# A nanobody against an Acinetobacter nectaris GGDEF protein

The starting design was a 116-residue nanobody (VHH) directed at a GGDEF domain-containing protein from Acinetobacter nectaris. All structures and binding effects here were computed, not measured.

Target sequence: MEDLKIGRFLGKSETILIAIIDNFKQVNDSFGHLMEDRVIISLADQLINSFLEAGLYRYGGDEFIILNVETEQEYKKQLEEFCNQFLVKSYEEFKMSVTLSIGYTIFFENQLYFESFKQLLLAHALYRSKSLGKYTVSIY

Starting nanobody: QVQLQESGGGLVQAGGSLRLSCVASGRGAELRPSVWFRQAPGKERKFVAAILAESTTYAESVKGRFTISRDNAKNTVHLQMNSLKPEDTAVYYCHSQIAADNLFYWGKGTQVTVSS

A model of the two together, with the target as the first chain:
């Protein structure tokens, strides 16, 4: 985590997002570790193809961090479409309805990336502990 | 216990329209993001349409003809099917996430038959 660089572009915001595979324990319990690995690889491939030029980092077994530069209108909608596509592809490839929860934050200026990242992790973890925090896209 | 029930299927001539509905029943059965699948005889279930919030995704074979929508007030997901073709003949299944446990459930299916 300390190795991640904070990118700053002239006059543009930077977006940090965390994507978490929902019910990951259930995937492992139902289909075993081999299927678990295939789901993780499928997500990594889709993230790489959808967020070209972004920094991609696997934070935990079921958690990915993406550092992206986005000038967005409609960024939440784009992330929701990504979640839909992941669900569809998971069913087509694995016959499993695997979903994502995405939390993201936009930062400007001289904010330390590490502080913004820690705040994102805490906020997203709290939101996910509530019953409404899965198969969602949330800004923090 | 949570159950999903599809309705609105039936027999229709090619070029016609049908509107499918999916309603959840049971304690805490608030519908969340939802998916429609279909299964033709002897074939695997295939994706048709998905909705998350207002964002929709469609199988290529139905784009422009089918519309998925969600009515939160009635706790219902719909699939409006226009310009139906014989190859759309299948059992259509609702596959929806329920708020109470964040798990996906399958409906029992509704038959759609499109005659030439």

Numbering runs sequentially along each chain, without an antibody scheme. The nanobody's framework lay against a target helix, with Phe47 on Val88 and both Phe37 and Trp106 on Tyr91, while its Glu44 formed a salt bridge with Lys95. CDR2 met the same helix at Glu80 and Asn84. CDR1 touched the target's Leu132 and Tyr135, and CDR3 covered its Leu87, Ser97 and Thr99.

Each candidate was compared with the parent sequence, the best design up to that point. Swapped residues are always the nanobody's, and their contact partners are the target's.

## Candidate 1

Asn102→Asp + Leu103→Arg changed CDR3. Asn102 had hydrogen-bonded to the Ser131 backbone and packed on Lys134, while Leu103 grazed Gln26. Predicted binding was stronger, and this became the parent sequence. Asp102 only brushed Asn23 and Lys134, Arg103 found no steady partner, and the Glu44 salt bridge disappeared, so the contacts did not explain the gain.

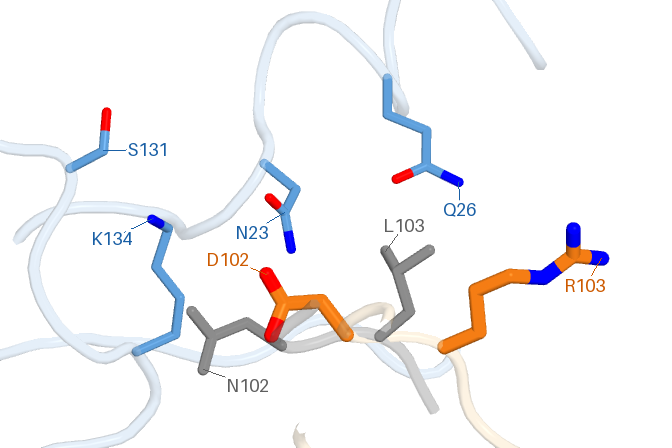
Asn102→Asp + Leu103→Arg near Asn23, Gln26, Ser131 and Lys134, with old side chains gray, new ones orange and target residues blue. Dashes in these pictures mark polar contacts in a single prediction; some don't hold up in repeat predictions, and the text doesn't count them.

## Candidate 2

Leu52→Pro + Phe104→Tyr replaced a CDR2 residue resting on Glu80 and a CDR3 ring covering Leu87, Ser97 and Thr99. Computed binding fell sharply, and no reliable pose emerged. Proline may have distorted the loop, or the added hydroxyl may have been costly to bury.

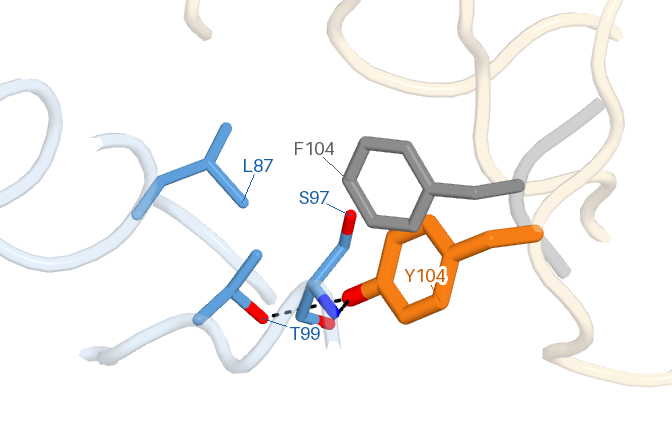
Phe104→Tyr beside the target's Leu87, Ser97 and Thr99.

## Candidate 3

Arg32→Asp + Pro33→Val + Phe104→His altered the same ring and two CDR1 residues, Arg32 skimming Lys134 and Pro33 lying on Tyr135. Predicted binding was far weaker. The nanobody could not be placed with confidence, perhaps because of the reversed charge or the more polar ring next to Leu87.

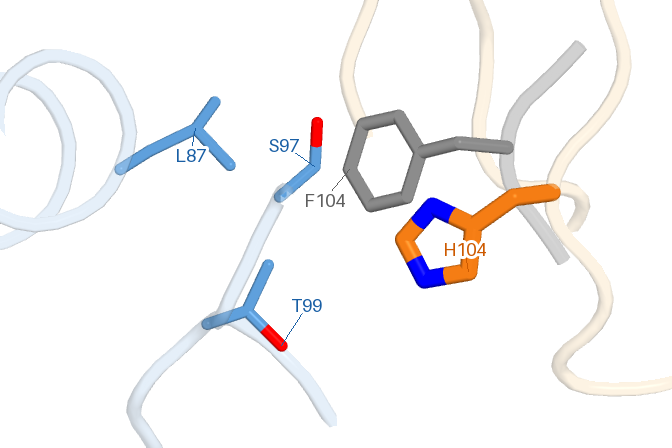
Phe104→His with the target's Leu87, Ser97 and Thr99.

## Candidate 4

In Ala53→Leu + Ser55→Phe + Phe104→Tyr, two CDR2 swaps accompanied tyrosine at the Leu87 patch. Ala53 had grazed Glu80, and Ser55 had hydrogen-bonded to Glu80 and, through its backbone, to Asn84. Computed binding dropped steeply, leaving the pose uncertain. The larger CDR2 side chains may have crowded the helix.

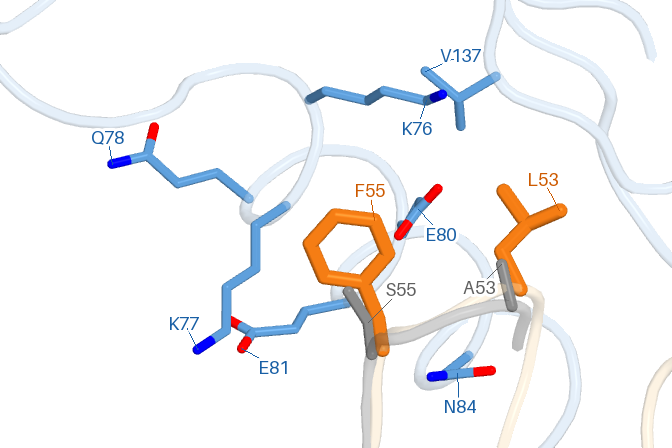
Ser55→Phe + Ala53→Leu laid onto the parent's pose, near Glu80, Glu81 and Asn84.

## Candidate 5

Leu31→Ile + Asp102→Asn changed a CDR1 residue with no steady partner and restored asparagine where aspartate had brushed Asn23 and Lys134. Predicted binding was weaker. Ile31 stayed off the target, while Asn102 regained its Ser131 hydrogen bond and the Glu44 salt bridge returned. These added contacts left the decline unexplained.

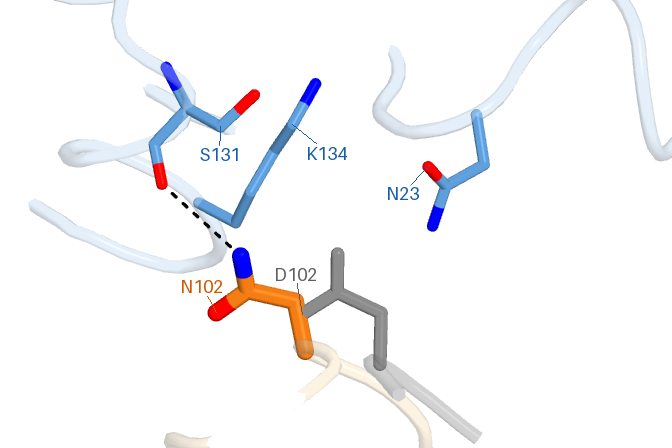
Asp102→Asn near the target's Asn23, Ser131 and Lys134.

## Candidate 6

Ile51→Arg + His95→Leu replaced a marginal CDR2 contact with Asn84 and a CDR3 hydrogen bond to Ser97. Computed binding went far down, with no dependable docking. Leucine cannot make that side-chain bond, and a charge at position 51 may have disturbed the nanobody's own packing.

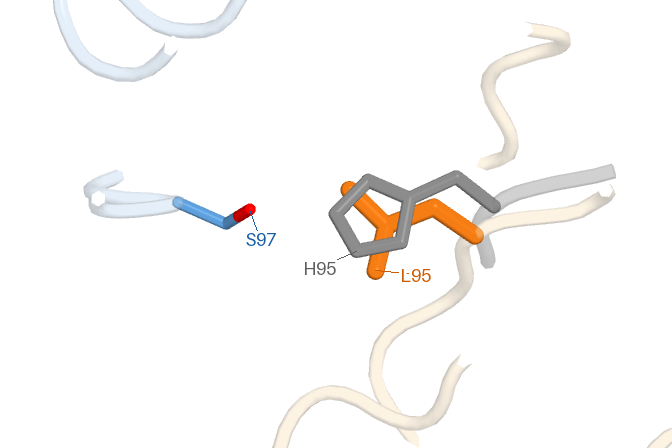
His95→Leu beside the target's Ser97.

## Candidate 7

Leu52→Val + Ser55→Arg + Phe104→Trp changed two residues on Glu80 and the ring over Leu87, Ser97 and Thr99. The result was much weaker predicted binding and an unresolved pose. Although arginine could in principle pair with Glu80, it and tryptophan may have needed more room than was available.

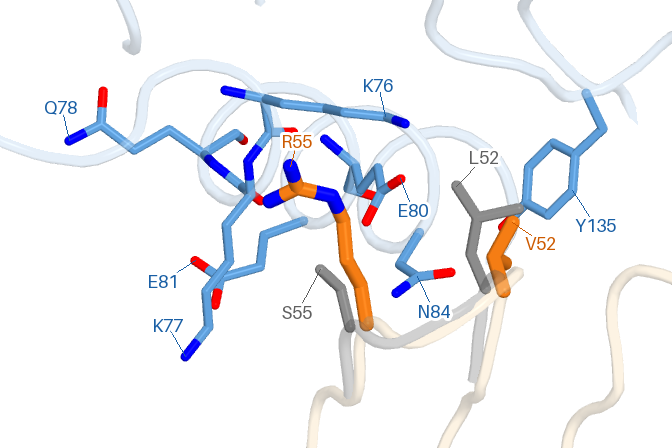
Ser55→Arg + Leu52→Val laid onto the parent's pose, near Glu80, Glu81, Asn84 and Tyr135.

## Candidate 8

Ile51→Leu + Phe104→Ile altered the light touch on Asn84 and the packing on Leu87, Ser97 and Thr99. Computed binding was essentially unchanged, and the parent sequence stayed. Leu51 lost contact and Ile104 only skimmed the patch, but Glu44 paired with Lys95, His95 packed on Ser97 and Asp102 on Lys134. Those gains may have offset the smaller nonpolar side chain.

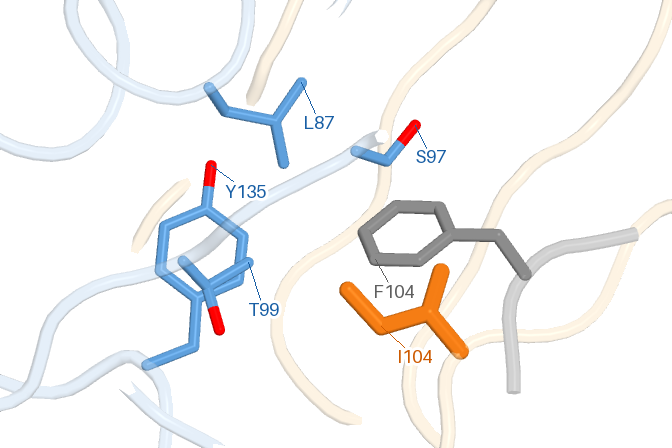
Phe104→Ile near the target's Leu87, Ser97, Thr99 and Tyr135.

## Candidate 9

Ile51→Val + Ser55→Tyr involved the isoleucine grazing Asn84 and the serine bonded to Glu80 and Asn84. Predicted binding weakened greatly, and no trustworthy complex formed. This was another large residue at position 55, suggesting limited space against the helix.

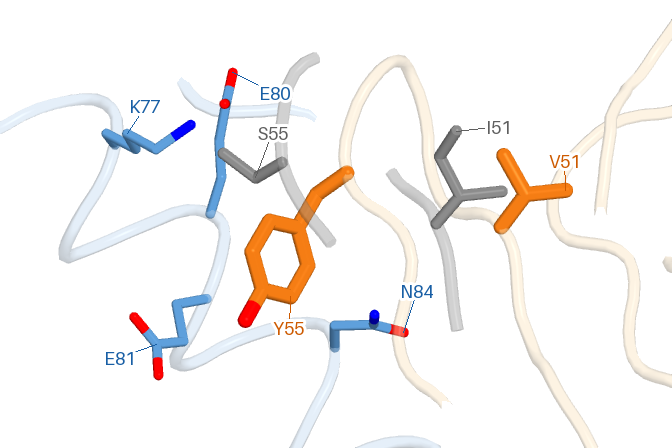
Ser55→Tyr + Ile51→Val near the target's Lys77, Glu80, Glu81 and Asn84.

## Candidate 10

Pro33→Ala + Leu52→Asn replaced side chains packed on Tyr135 and Glu80, respectively. Computed binding went up, giving a new parent sequence in a shifted pose. Both new residues lightly touched Leu87 and Thr99, with Asn52 also near Asn84 and Thr136. Ser55 traded its Glu80 hydrogen bond for packing on Asn84. Arg32 gained a salt bridge with Asp22 and a hydrogen bond to Ser101, so the benefit probably came indirectly, through repositioning.

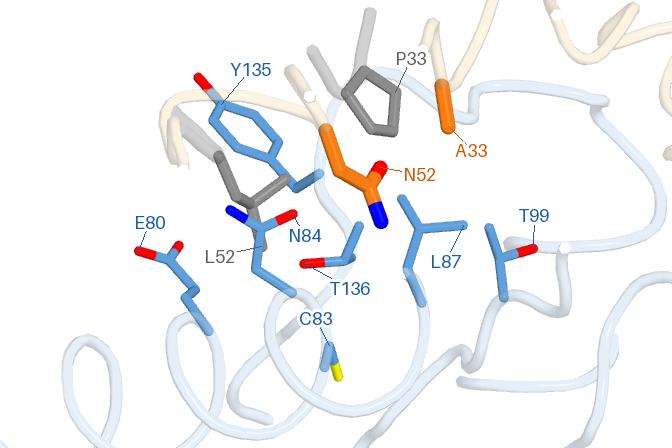
Leu52→Asn + Pro33→Ala among the target's Glu80, Asn84, Leu87, Thr99, Tyr135 and Thr136.

## Candidate 11

Next came Ala53→Pro + Gln97→Asn + Phe104→Arg. Ala53 had brushed Lys134 and Thr136, Gln97 in CDR3 had hydrogen-bonded to Thr99, and Phe104 had covered Asn23, Leu87, Ser97 and Thr99. Predicted binding was much weaker. The pose moved, Pro53 made no steady contact, the shorter Asn97 lost the hydrogen bond, and Arg104 left Leu87. Arg32 also released Asp22 and Ser101, which likely added to the cost.

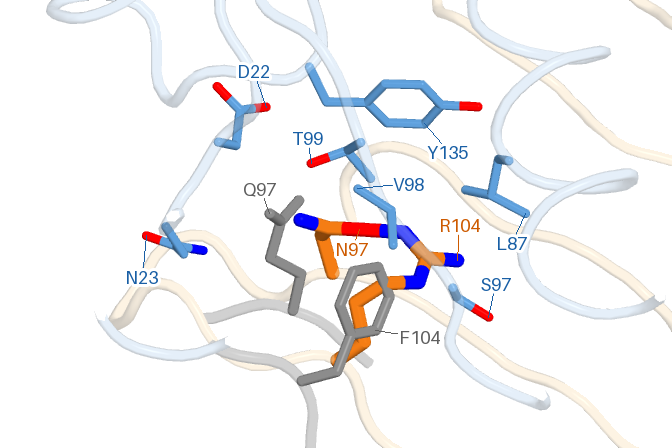
Phe104→Arg + Gln97→Asn near the target's Asn23, Leu87, Ser97 and Thr99.

## Candidate 12

Asn52→Leu + Ala100→Glu + Asp102→Tyr changed a loose contact around Asn84, a CDR3 residue without a partner, and an aspartate that paired with Arg128 but sat close to the like-charged Asp22. Computed binding rose, and this became the parent sequence. Leu52 packed on Cys83, Asn84 and Thr136, and Glu100 grazed Leu132. Tyr102 spread over Asp22, Asn23, Arg128 and Gly133, hydrogen-bonding to Arg128, while Arg32 added bonds to Thr99 and the Tyr135 backbone. Fuller packing and relief of repulsion may both have helped.

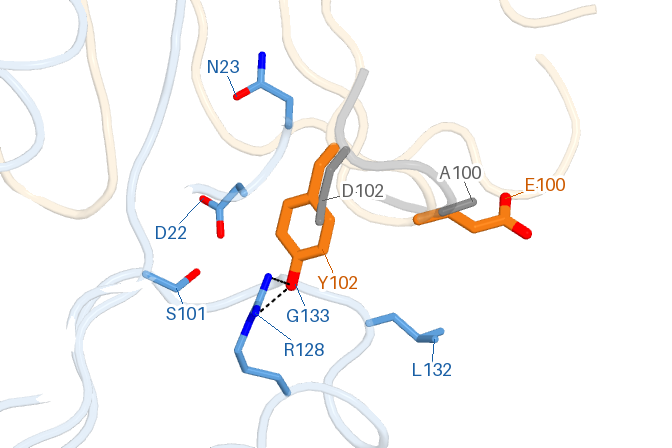
Asp102→Tyr + Ala100→Glu near the target's Asp22, Asn23, Arg128, Leu132 and Gly133.

## Candidate 13

Val35→Leu + Ser55→Gly + Thr57→Ile all faced the helix. CDR1's Val35 had packed on Leu87 and Ser55 on Glu80, Glu81 and Asn84, while CDR2's Thr57 bonded to Asn84 and touched Val88. Computed binding plunged, without a credible pose. Losing two hydroxyl side chains against this polar stretch was one plausible cause.

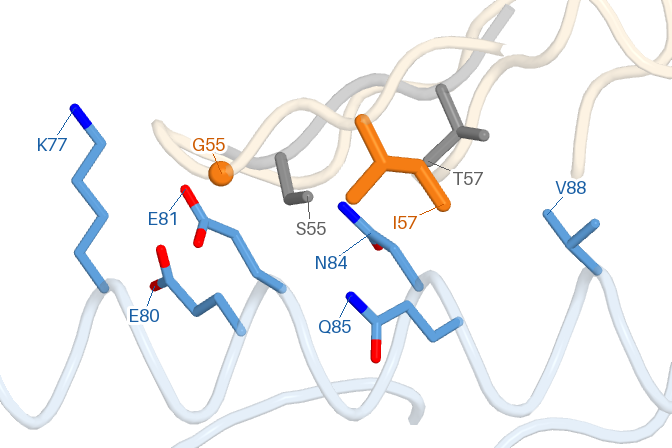
Ser55→Gly + Thr57→Ile beside the target's Glu80, Glu81, Asn84 and Val88.

## Candidate 14

Gln97→Arg + Tyr102→Gln replaced the hydrogen-bond partners of Thr99 and Arg128. Predicted binding was far weaker and the placement unreliable. Glutamine offers less packing surface than tyrosine, and Arg97 might have repelled the nanobody's Arg32, which also reached Thr99.

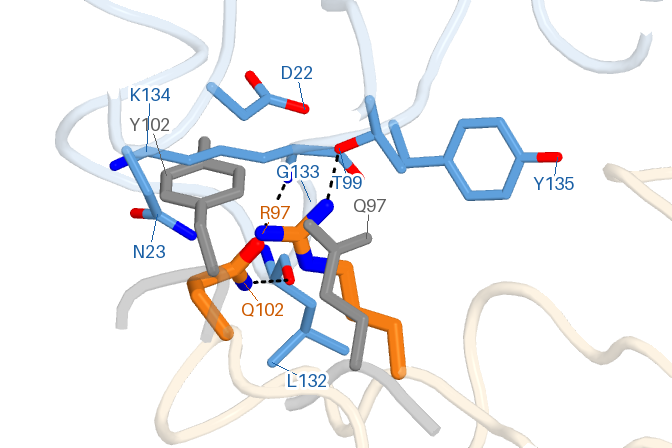
Tyr102→Gln + Gln97→Arg near the target's Asp22, Asn23, Thr99 and Gly133.

## Candidate 15

Thr56→Ser + Thr57→Met + Tyr102→Val altered a faint CDR2 contact with Asn84, a hydrogen bond to it, and the ring between Asp22 and Arg128. Computed binding went down heavily, and no clear pose remained. Neither methionine nor valine has a hydroxyl, so two hydrogen bonds were probably forfeited.

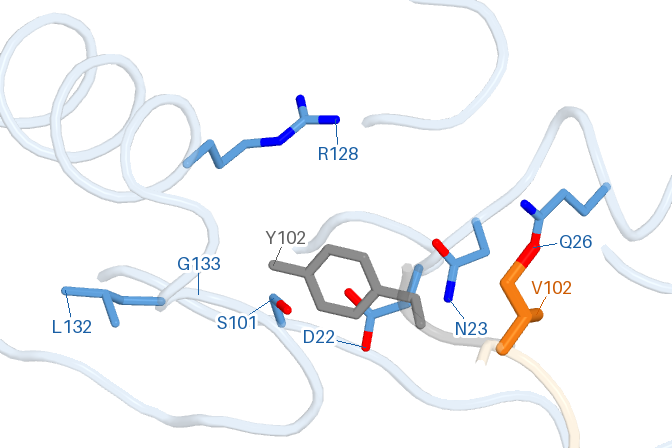
Tyr102→Val near the target's Asp22, Asn23, Arg128 and Gly133.

## Candidate 16

Ile51→His + His95→Thr revisited the residues grazing Asn84 and bonded to Ser97. Much weaker predicted binding followed, with the docking in doubt. Threonine may have been too short to reach Ser97, though, as in candidate 6, position 51 had also turned polar.

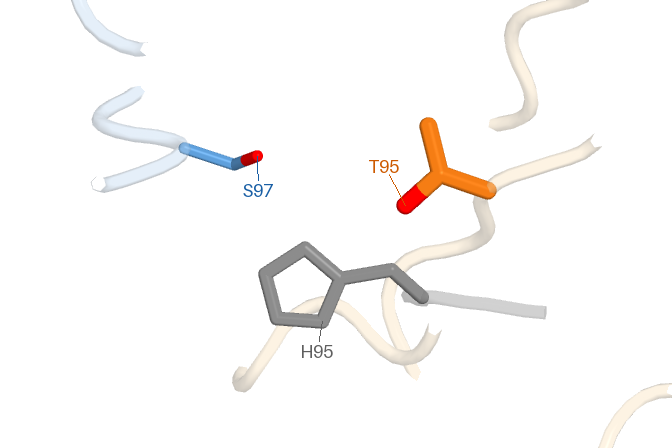
His95→Thr beside the target's Ser97.

## Candidate 17

Ile51→Leu + Gln97→Tyr changed the marginal Asn84 contact and the hydrogen bond to Thr99. Computed binding fell a long way. Leu51 still grazed Asn84, while Tyr97 bonded to the Gly133 backbone and packed on Tyr135. The pose shifted, and Arg32 exchanged Asp22, Thr99 and Ser101 for backbone bonds to Leu132 and Lys134. Since Leu51 had been tolerated in candidate 8, tyrosine was the likelier cause.

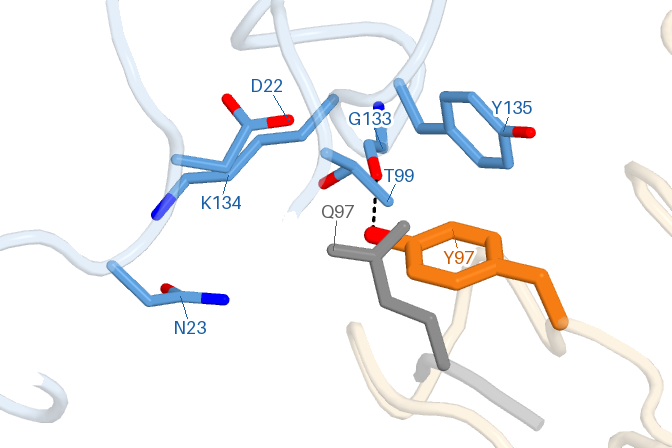
Gln97→Tyr near the target's Asp22, Thr99, Gly133 and Tyr135.

## The resulting design

Candidate 12 was the best overall, differing from the start by Pro33→Ala + Ala100→Glu + Asn102→Tyr + Leu103→Arg. Its predicted binding was far stronger than the starting design's, and its interface was modelled with moderate confidence.

Final nanobody: QVQLQESGGGLVQAGGSLRLSCVASGRGAELRASVWFRQAPGKERKFVAAILAESTTYAESVKGRFTISRDNAKNTVHLQMNSLKPEDTAVYYCHSQIAEDYRFYWGKGTQVTVSS

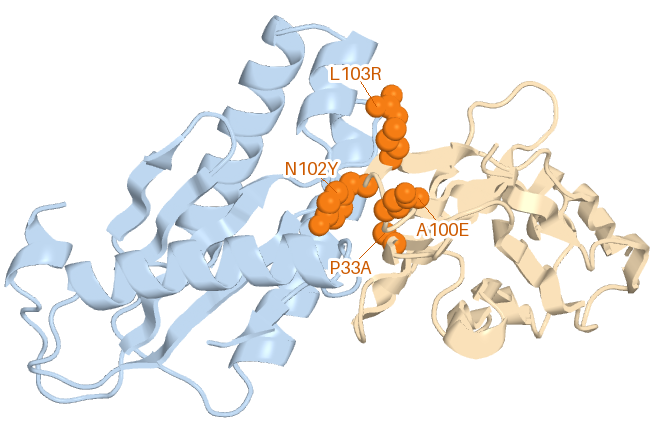
The final complex, with the target pale blue, the nanobody pale orange and side chains differing from the start as orange spheres.

## What the predictions favored

The predictions favored nonpolar cover for the target's helix: nanobody Val35 and Phe104 on Leu87, Phe47 on Val88, Phe37 and Trp106 on Tyr91, and Leu52 on Cys83. The helix's polar stretch, Glu80 to Asn84, suited the small hydroxyl side chains of Ser55 and Thr57.

Beside the helix, the favored pose put nanobody Arg32 on Asp22, Thr99 and Ser101, His95 on Ser97, and Gln97 on Thr99. Neutral, aromatic Tyr102 spanned the oppositely charged Asp22 and Arg128, and Arg103 paired with Asp29.

The predictions argued against bulk or glycine at nanobody position 55, polar or larger residues at 104, polar residues at 51, replacing His95 or Gln97, and shrinking Tyr102. Every swap came with others, so these preferences remain inferences from combinations.